Scientist: How does a small protein grip a surface where greasy phenylalanines sit among charged side chains and glycine-rich loops? It has to cover the hydrophobic parts without stranding polar groups away from water. The target is a bacterial dinitrogenase iron-molybdenum cofactor biosynthesis domain-containing protein.

Target sequence: MKIVIPVLEDNGKSSPISEHFGHAPYFAFITLNDNSYEVEVIKNPLEEHGPGDIPNYLNDKGVNMLVVRGIGGRAIAFFEQFGIQVIRGADGTVEEIIEALKEHKLIDREYEVKEKFHNH

Starting minibinder, 66 residues: SVDYAAYSLDEIVAIYLRESSYPSKEMLAAARAGDKERFLVLFLLWIDAREHPDDFDHPSAEEEQQ

A model of the two together, with the target as the first chain:
Amino acid sequence: MKIVIPVLEDNGKSSPISEHFGHAPYFAFITLNDNSYEVEVIKNPLEEHGPGDIPNYLNDKGVNMLVVRGIGGRAIAFFEQFGIQVIRGADGTVEEIIEALKEHKLIDREYEVKEKFHNH
Amino acid sequence: SVDYAAYSLDEIVAIYLRESSYPSKEMLAAARAGDKERFLVLFLLWIDAREHPDDFDHPSAEEEQQ
Repeated sequence: MKIVIPVLEDNGKSSPISEHFGHAPYFAFITLNDNSYEVEVIKNPLEEHGPGDIPNYLNDKGVNMLVVRGIGGRAIAFFEQFGIQVIRGADGTVEEIIEALKEHKLIDREYEVKEKFHNH
Repeated sequence: SVDYAAYSLDEIVAIYLRESSYPSKEMLAAARAGDKERFLVLFLLWIDAREHPDDFDHPSAEEEQQ
């Protein structure tokens, strides 16, 4: 699974989320595996250009999920055309955001396993 | 208001290549395949994004007001 977070600086897992997606100076790309994740921070190559090319750029990078503080509904519709899930209302560093996502995913797995035992 | 659906695939591809800062692999692949339907969907979204660039930076003005 590949996640992108707009960030204010290249500080690896400590990079803070940017308030603005289209003018973010960097993108953090997270490759999430079963037991680990890797972070690559890249300078936004489109920062000096209109943001209309960003969804195509991120789709070409194989992104599955975009995590932002805020974004408008028109931009969300563009990402949804590629099947890129948008999570809004995030805050903190890359590490903090990824840990929150992992905790929720693990909670969902435990809940589903208990339900299957109950339903049999 | 321009009706890009009335344009040929070659015409909208030419506009896209002239004006895009990042010609996407998916849009170029659709153009090479002659898939006007797929290209046009992405092209219209790309045009709309260019007309509303602030939408990529923050919620609407209503969402920023309490």

Colleague: All structures and binding outcomes here are computed, not measured. Each trial is compared with the parent, the best design so far.

Scientist: Take valine in place of binder Leu45, which lies in helix 3 against the target's Phe78 and Gln81. If built, would it be expected to beat the parent?

Colleague: Probably not; it would fall short. No reliable bound arrangement emerges, so I can only suggest that valine is too short to cover that patch.

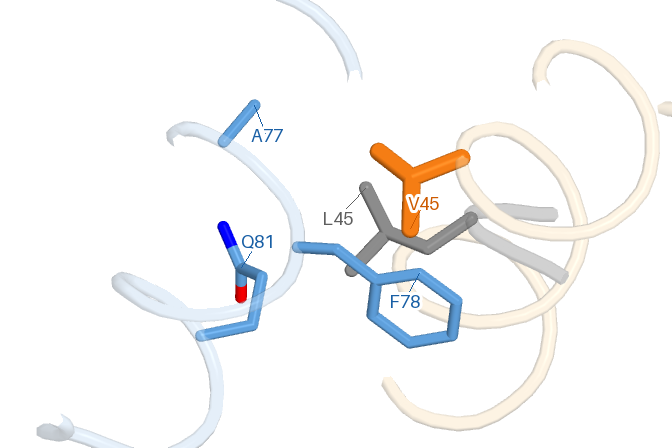
Valine (orange) in place of binder Leu45 (gray), with target Ala77, Phe78 and Gln81 in blue. Here and below, any dashes link polar atoms that lie close in one sampled model; some don't hold up in repeat predictions, and the text doesn't count them.

Scientist: Next come methionine in place of Glu26, in helix 2, and tryptophan in place of Phe56, in helix 4. The glutamate meets target Asn59 and Phe82; the phenylalanine sits among target Phe21, Pro51, Pro55 and Ala75. What's the predicted effect?

Colleague: Negative. Tryptophan reaches further, to target Arg74 and Phe78, but methionine loses the hydrogen bond to target Asn59. Either substitution could be responsible.

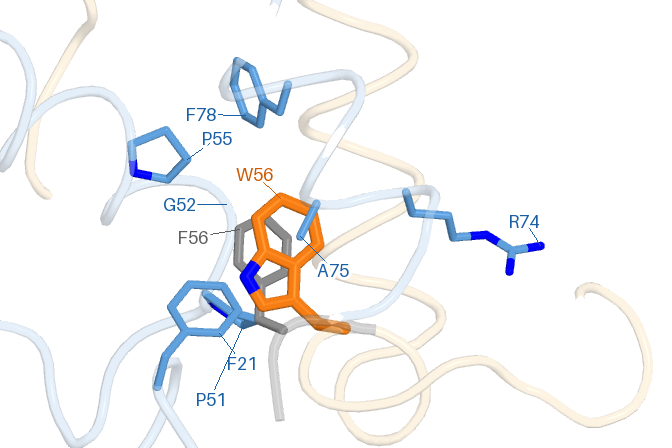
Tryptophan in place of binder Phe56, with target Phe21, Pro51, Arg74 and Phe78.

Scientist: Consider valine in place of Leu42, which touches target Phe82 from helix 3, plus glutamate in place of Pro59, a loop residue grazing target Gly70 to Gly72. Is the prediction favourable or unfavourable?

Colleague: Favourable, and both carry forward. Valine contacts target Phe78 as well as Phe82, while glutamate stays peripheral. Better hydrophobic fit is plausible, but this trial cannot separate the substitutions.

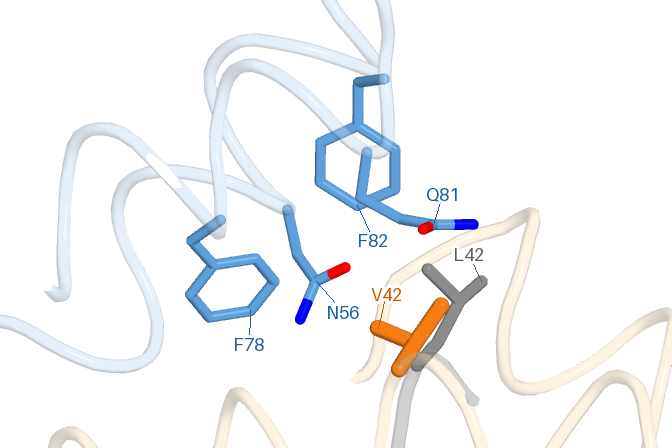
Valine in place of binder Leu42, with target Phe78, Gln81 and Phe82.

Scientist: From a binder loop, Tyr22 lies across target Leu46, Asp53, Asn56 and Tyr57 and hydrogen-bonds to target Asp60. Would ordering glutamate in its place give me a better binder?

Colleague: No, a worse one is predicted. Glutamate keeps only the contact with target Leu46. Losing the ring probably hurts, as may bringing negative charge near aspartates.

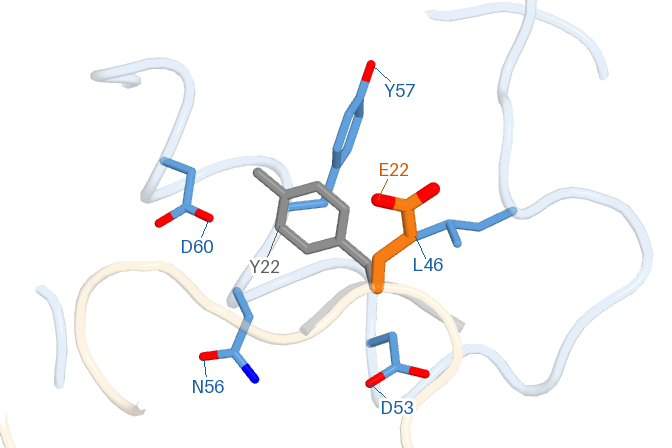
Glutamate in place of binder Tyr22, with target Leu46, Asp53, Tyr57 and Asp60.

Scientist: Binder Asp48, in helix 3, forms a salt bridge with target Arg74. Would lysine in its place be expected to outdo the parent?

Colleague: Probably not; it would do worse. Lysine hardly meets the arginine, as one might expect when opposite charges become like charges.

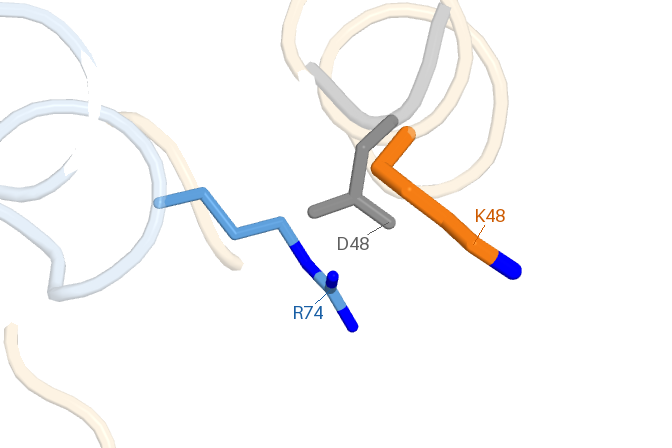
Lysine in place of binder Asp48, with target Arg74.

Scientist: Back to the ring that bonds to target Asp60. What's the modelled effect of leucine in place of Tyr22?

Colleague: Negative. Leucine touches target Pro45, Leu46 and Tyr57, but leaves target Asp53, Asn56 and Asp60. Hydrophobicity alone apparently cannot replace tyrosine's reach and hydroxyl.

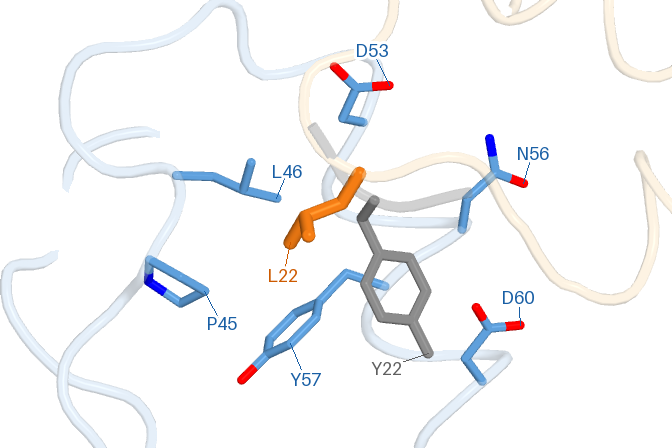
Leucine in place of binder Tyr22, with target Pro45, Leu46, Tyr57 and Asp60.

Scientist: Is lysine in place of Ala49, a helix 3 residue just brushing target Gly52, computed to be favourable or unfavourable?

Colleague: Strongly unfavourable, with no dependable placement of the binder. There may be no room for a long, charged side chain so near the target's backbone.

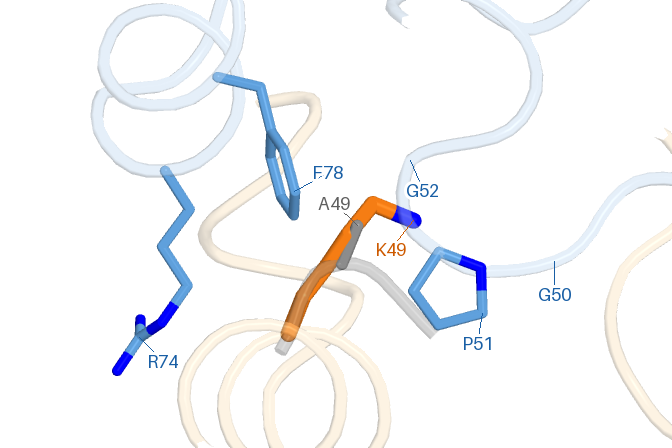
Lysine in place of binder Ala49, with target Pro51, Gly52, Arg74 and Phe78.

Scientist: Binder Phe56 now fills a pocket running from target Phe21 to Phe78. Would leucine in its place give me a better binder?

Colleague: No, an equivalent one is predicted, so the parent stays. Leucine retains only target Pro51, but the binder shifts, and its Tyr22 backbone bonds to target Asp53 and Asn56. That rearrangement may compensate.

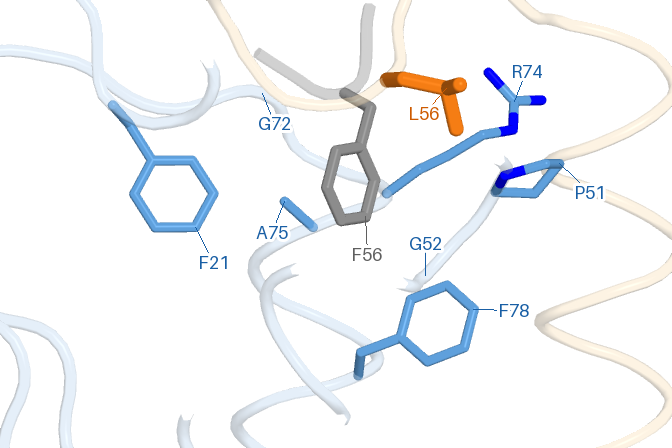
Leucine in place of binder Phe56, with target Phe21, Pro51, Ala75 and Phe78.

Scientist: Suppose we put alanine in place of Glu59, which skims target Ile71 and Gly72. Would it beat the parent?

Colleague: Probably not; they're predicted to be even, and glutamate stays. Alanine skims the same residues, suggesting this side chain contributes little in this parent.

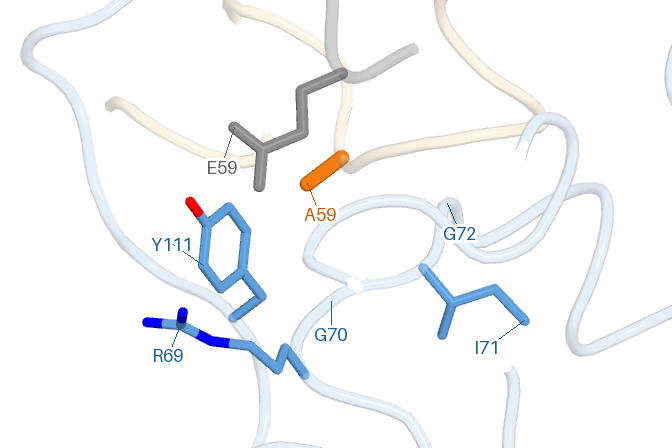
Alanine in place of binder Glu59, with target Ile71 and Gly72.

Scientist: What's the expected effect of lysine in place of Leu45, against target Phe78 and Gln81?

Colleague: Negative. Lysine scarcely engages either. As with valine, the likely cost is losing leucine's hydrophobic fit against the target helix.

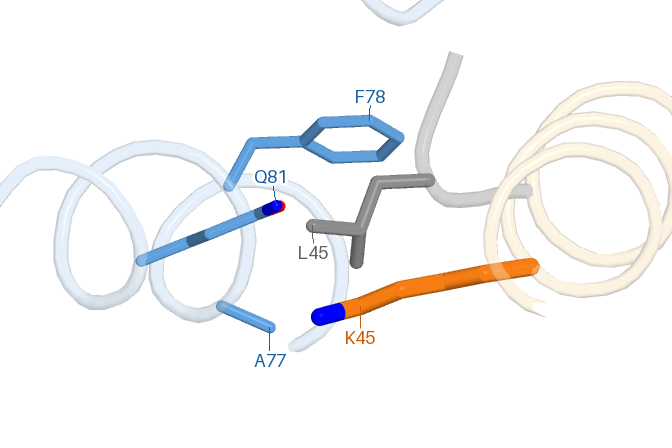
Lysine in place of binder Leu45, with target Ala77, Phe78 and Gln81.

Scientist: Now proline in place of Glu26, which hydrogen-bonds to target Asn59, and alanine in place of Val42, which contacts target Phe78 and Phe82. Favourable or unfavourable?

Colleague: Unfavourable, by prediction. Proline touches target Phe82 but loses the hydrogen bond, and alanine reaches neither ring. Either loss could matter.

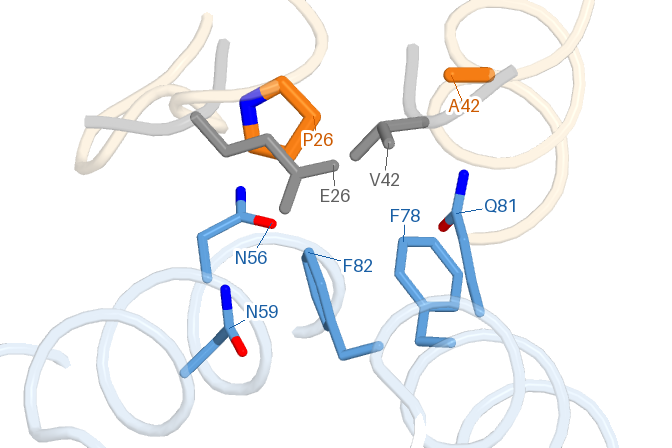
Alanine in place of binder Val42 and proline in place of Glu26, with target Asn59, Phe78 and Phe82.

Scientist: Binder Ser21, in a loop, hydrogen-bonds to target His49 and, through its backbone, to target Asp53. Would ordering histidine in its place improve on what I have?

Colleague: Yes, a better binder is predicted, and it becomes the parent. Histidine rests against target His49 without that hydrogen bond and keeps the backbone bond, while binder Ser24 gains a bond to target Asn56. Contact between the rings may explain the gain.

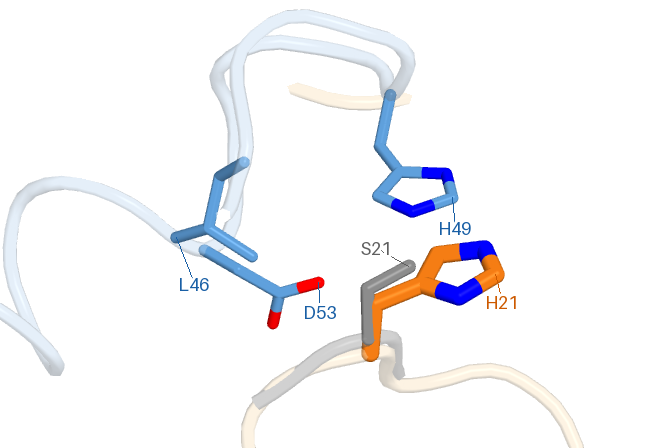
Histidine in place of binder Ser21, with target Leu46, His49 and Asp53.

Scientist: What about restoring leucine in place of Val42, beside target Phe78 and Phe82? Would that be expected to win?

Colleague: Probably not; it would fall short. Leucine keeps only target Phe82, and binder Phe56 also loses contact with target Phe78. This isolates valine's advantage, perhaps because its smaller size lets neighbours settle closer.

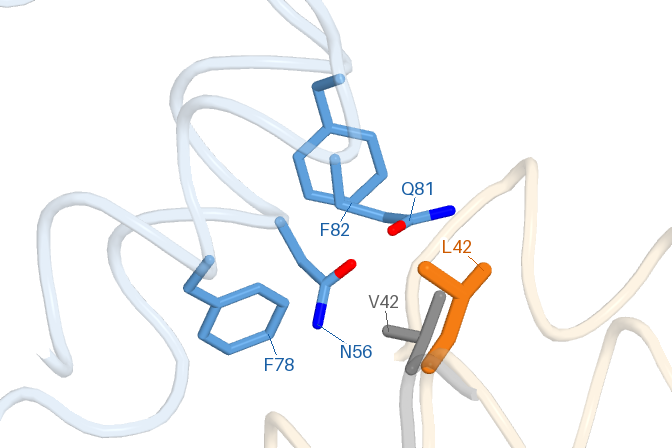
Leucine in place of binder Val42, with target Phe78, Gln81 and Phe82.

Scientist: Binder Asp57, in helix 4, touches target His20 and hydrogen-bonds to the backbone of target Phe21 and Gly22. What's the computed effect of glycine in its place?

Colleague: Negative. Those bonds vanish and the binder shifts. The carboxylate probably anchors this end by accepting hydrogen bonds from the target loop.

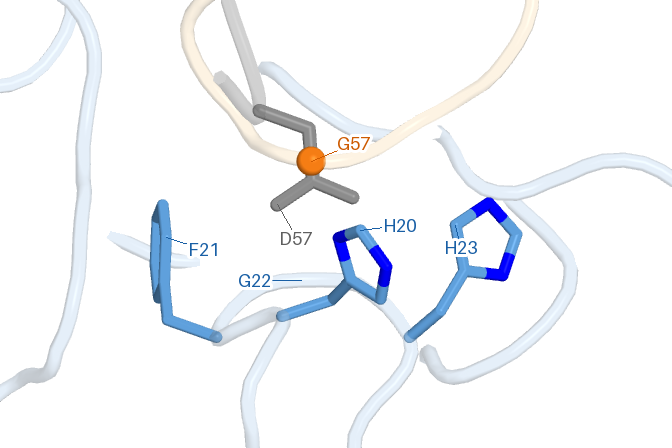
Glycine in place of binder Asp57, with target His20, Phe21, Gly22 and His23.

Scientist: Is methionine in place of Phe56, in the pocket between target Phe21 and Phe78, predicted to be favourable?

Colleague: Strongly unfavourable. Methionine keeps much of the pocket but loses target Phe21 and Pro51, while binder His21 loses target His49 and Asp53. The contacts don't explain why leucine, which touches less, fares so much better.

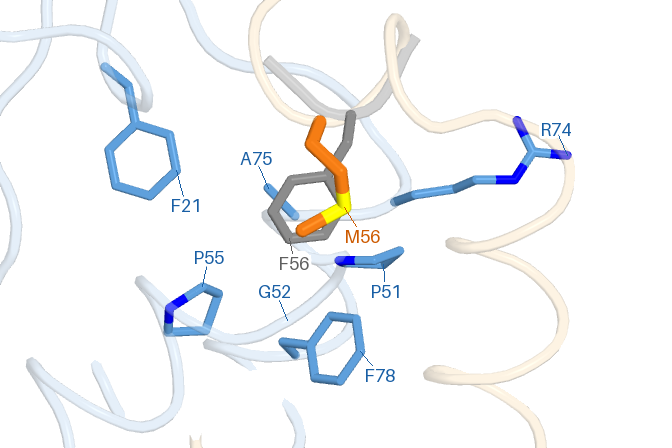
Methionine in place of binder Phe56, with target Phe21, Pro51, Pro55 and Phe78.

Scientist: Take lysine in place of Pro53, which meets target Pro51 from helix 4, with aspartate in place of Glu59, at the fringe of target Ile71 and Gly72. Would I get a better binder?

Colleague: No, a far worse one is predicted. Both new residues make only glancing contact, the binder moves, and its Ser20 and His21 lose their bonds to target Asp53. Proline may help shape helix 4, but neither substitution is isolated.

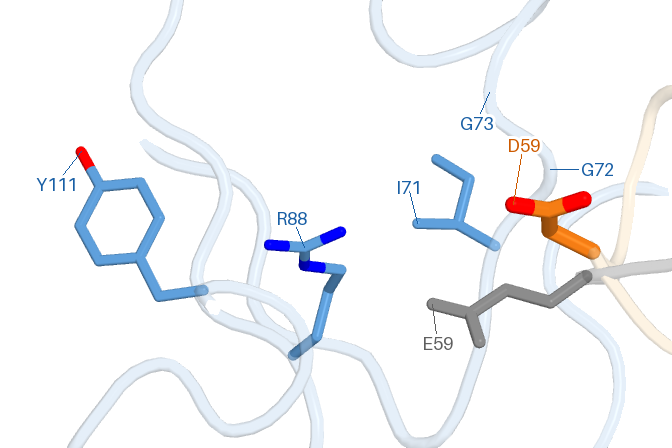
Aspartate in place of binder Glu59, with target Ile71, Gly72 and Arg88.

Scientist: Binder Ser24, in the loop before helix 2, hydrogen-bonds to target Asn56. Would glycine in its place be expected to beat the parent?

Colleague: Most likely, yes, by a large margin, and it carries forward. Glycine makes little contact itself, but binder Glu26 regains target Asn59 and Phe82. Extra backbone freedom may let helix 2 seat better.

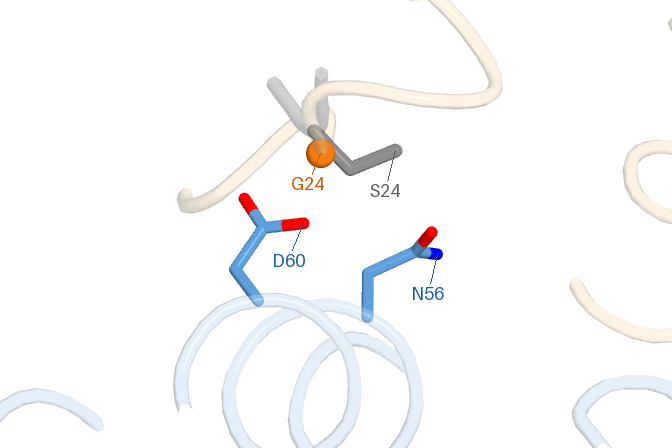
Glycine in place of binder Ser24, with target Asn56 and Asp60.

Scientist: In this parent, binder His21 both touches and hydrogen-bonds to target His49. What's the predicted effect of tyrosine in its place?

Colleague: Neutral, so histidine stays. Tyrosine loses that hydrogen bond but keeps the contact and the backbone bond to target Asp53. Having a ring may matter more than which ring.

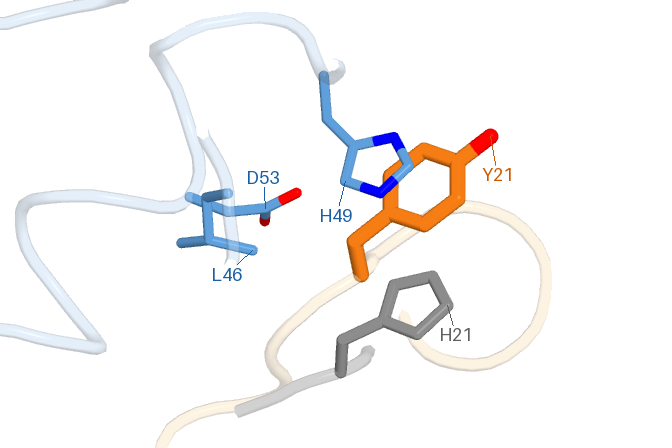
Tyrosine in place of binder His21, with target Leu46, His49 and Asp53.

Scientist: Which design comes out best?

Colleague: The one carrying His21, Gly24, Val42 and Glu59. It is predicted to bind far better than the start, with an interface modelled confidently.

Final sequence: SVDYAAYSLDEIVAIYLRESHYPGKEMLAAARAGDKERFLVVFLLWIDAREHPDDFDHESAEEEQQ

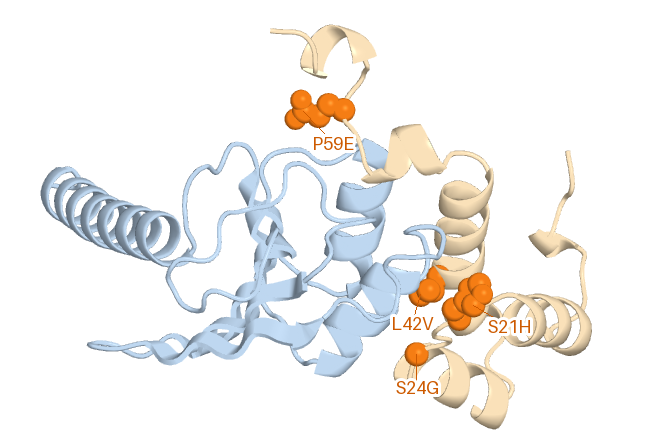
The final complex, with the target pale blue, the binder pale orange and side chains differing from the start as orange spheres.

Scientist: So what does this target want from a binder?

Colleague: The predictions favour a binder loop with histidine or tyrosine at 21 against target His49, tyrosine at 22 reaching target Asp60, and glycine at 24. In helix 3, they favour Val42 and Leu45 over the patch around target Phe78, an acidic residue at 48 facing target Arg74, and a small one at 49. In helix 4, Phe56 fills the pocket, though leucine is tolerated, and Asp57 holds the target's backbone. Binder Glu59 finally forms a salt bridge with target Arg88, but alanine does as well in an earlier parent.

They argue against lysine at binder positions 45, 48 and 49, valine at 45, leucine at 42, methionine at 56, and stripping away the ring at 22 or the carboxylate at 57. Keeping binder Glu26 and Pro53 also looks prudent, though that evidence comes only from paired substitutions.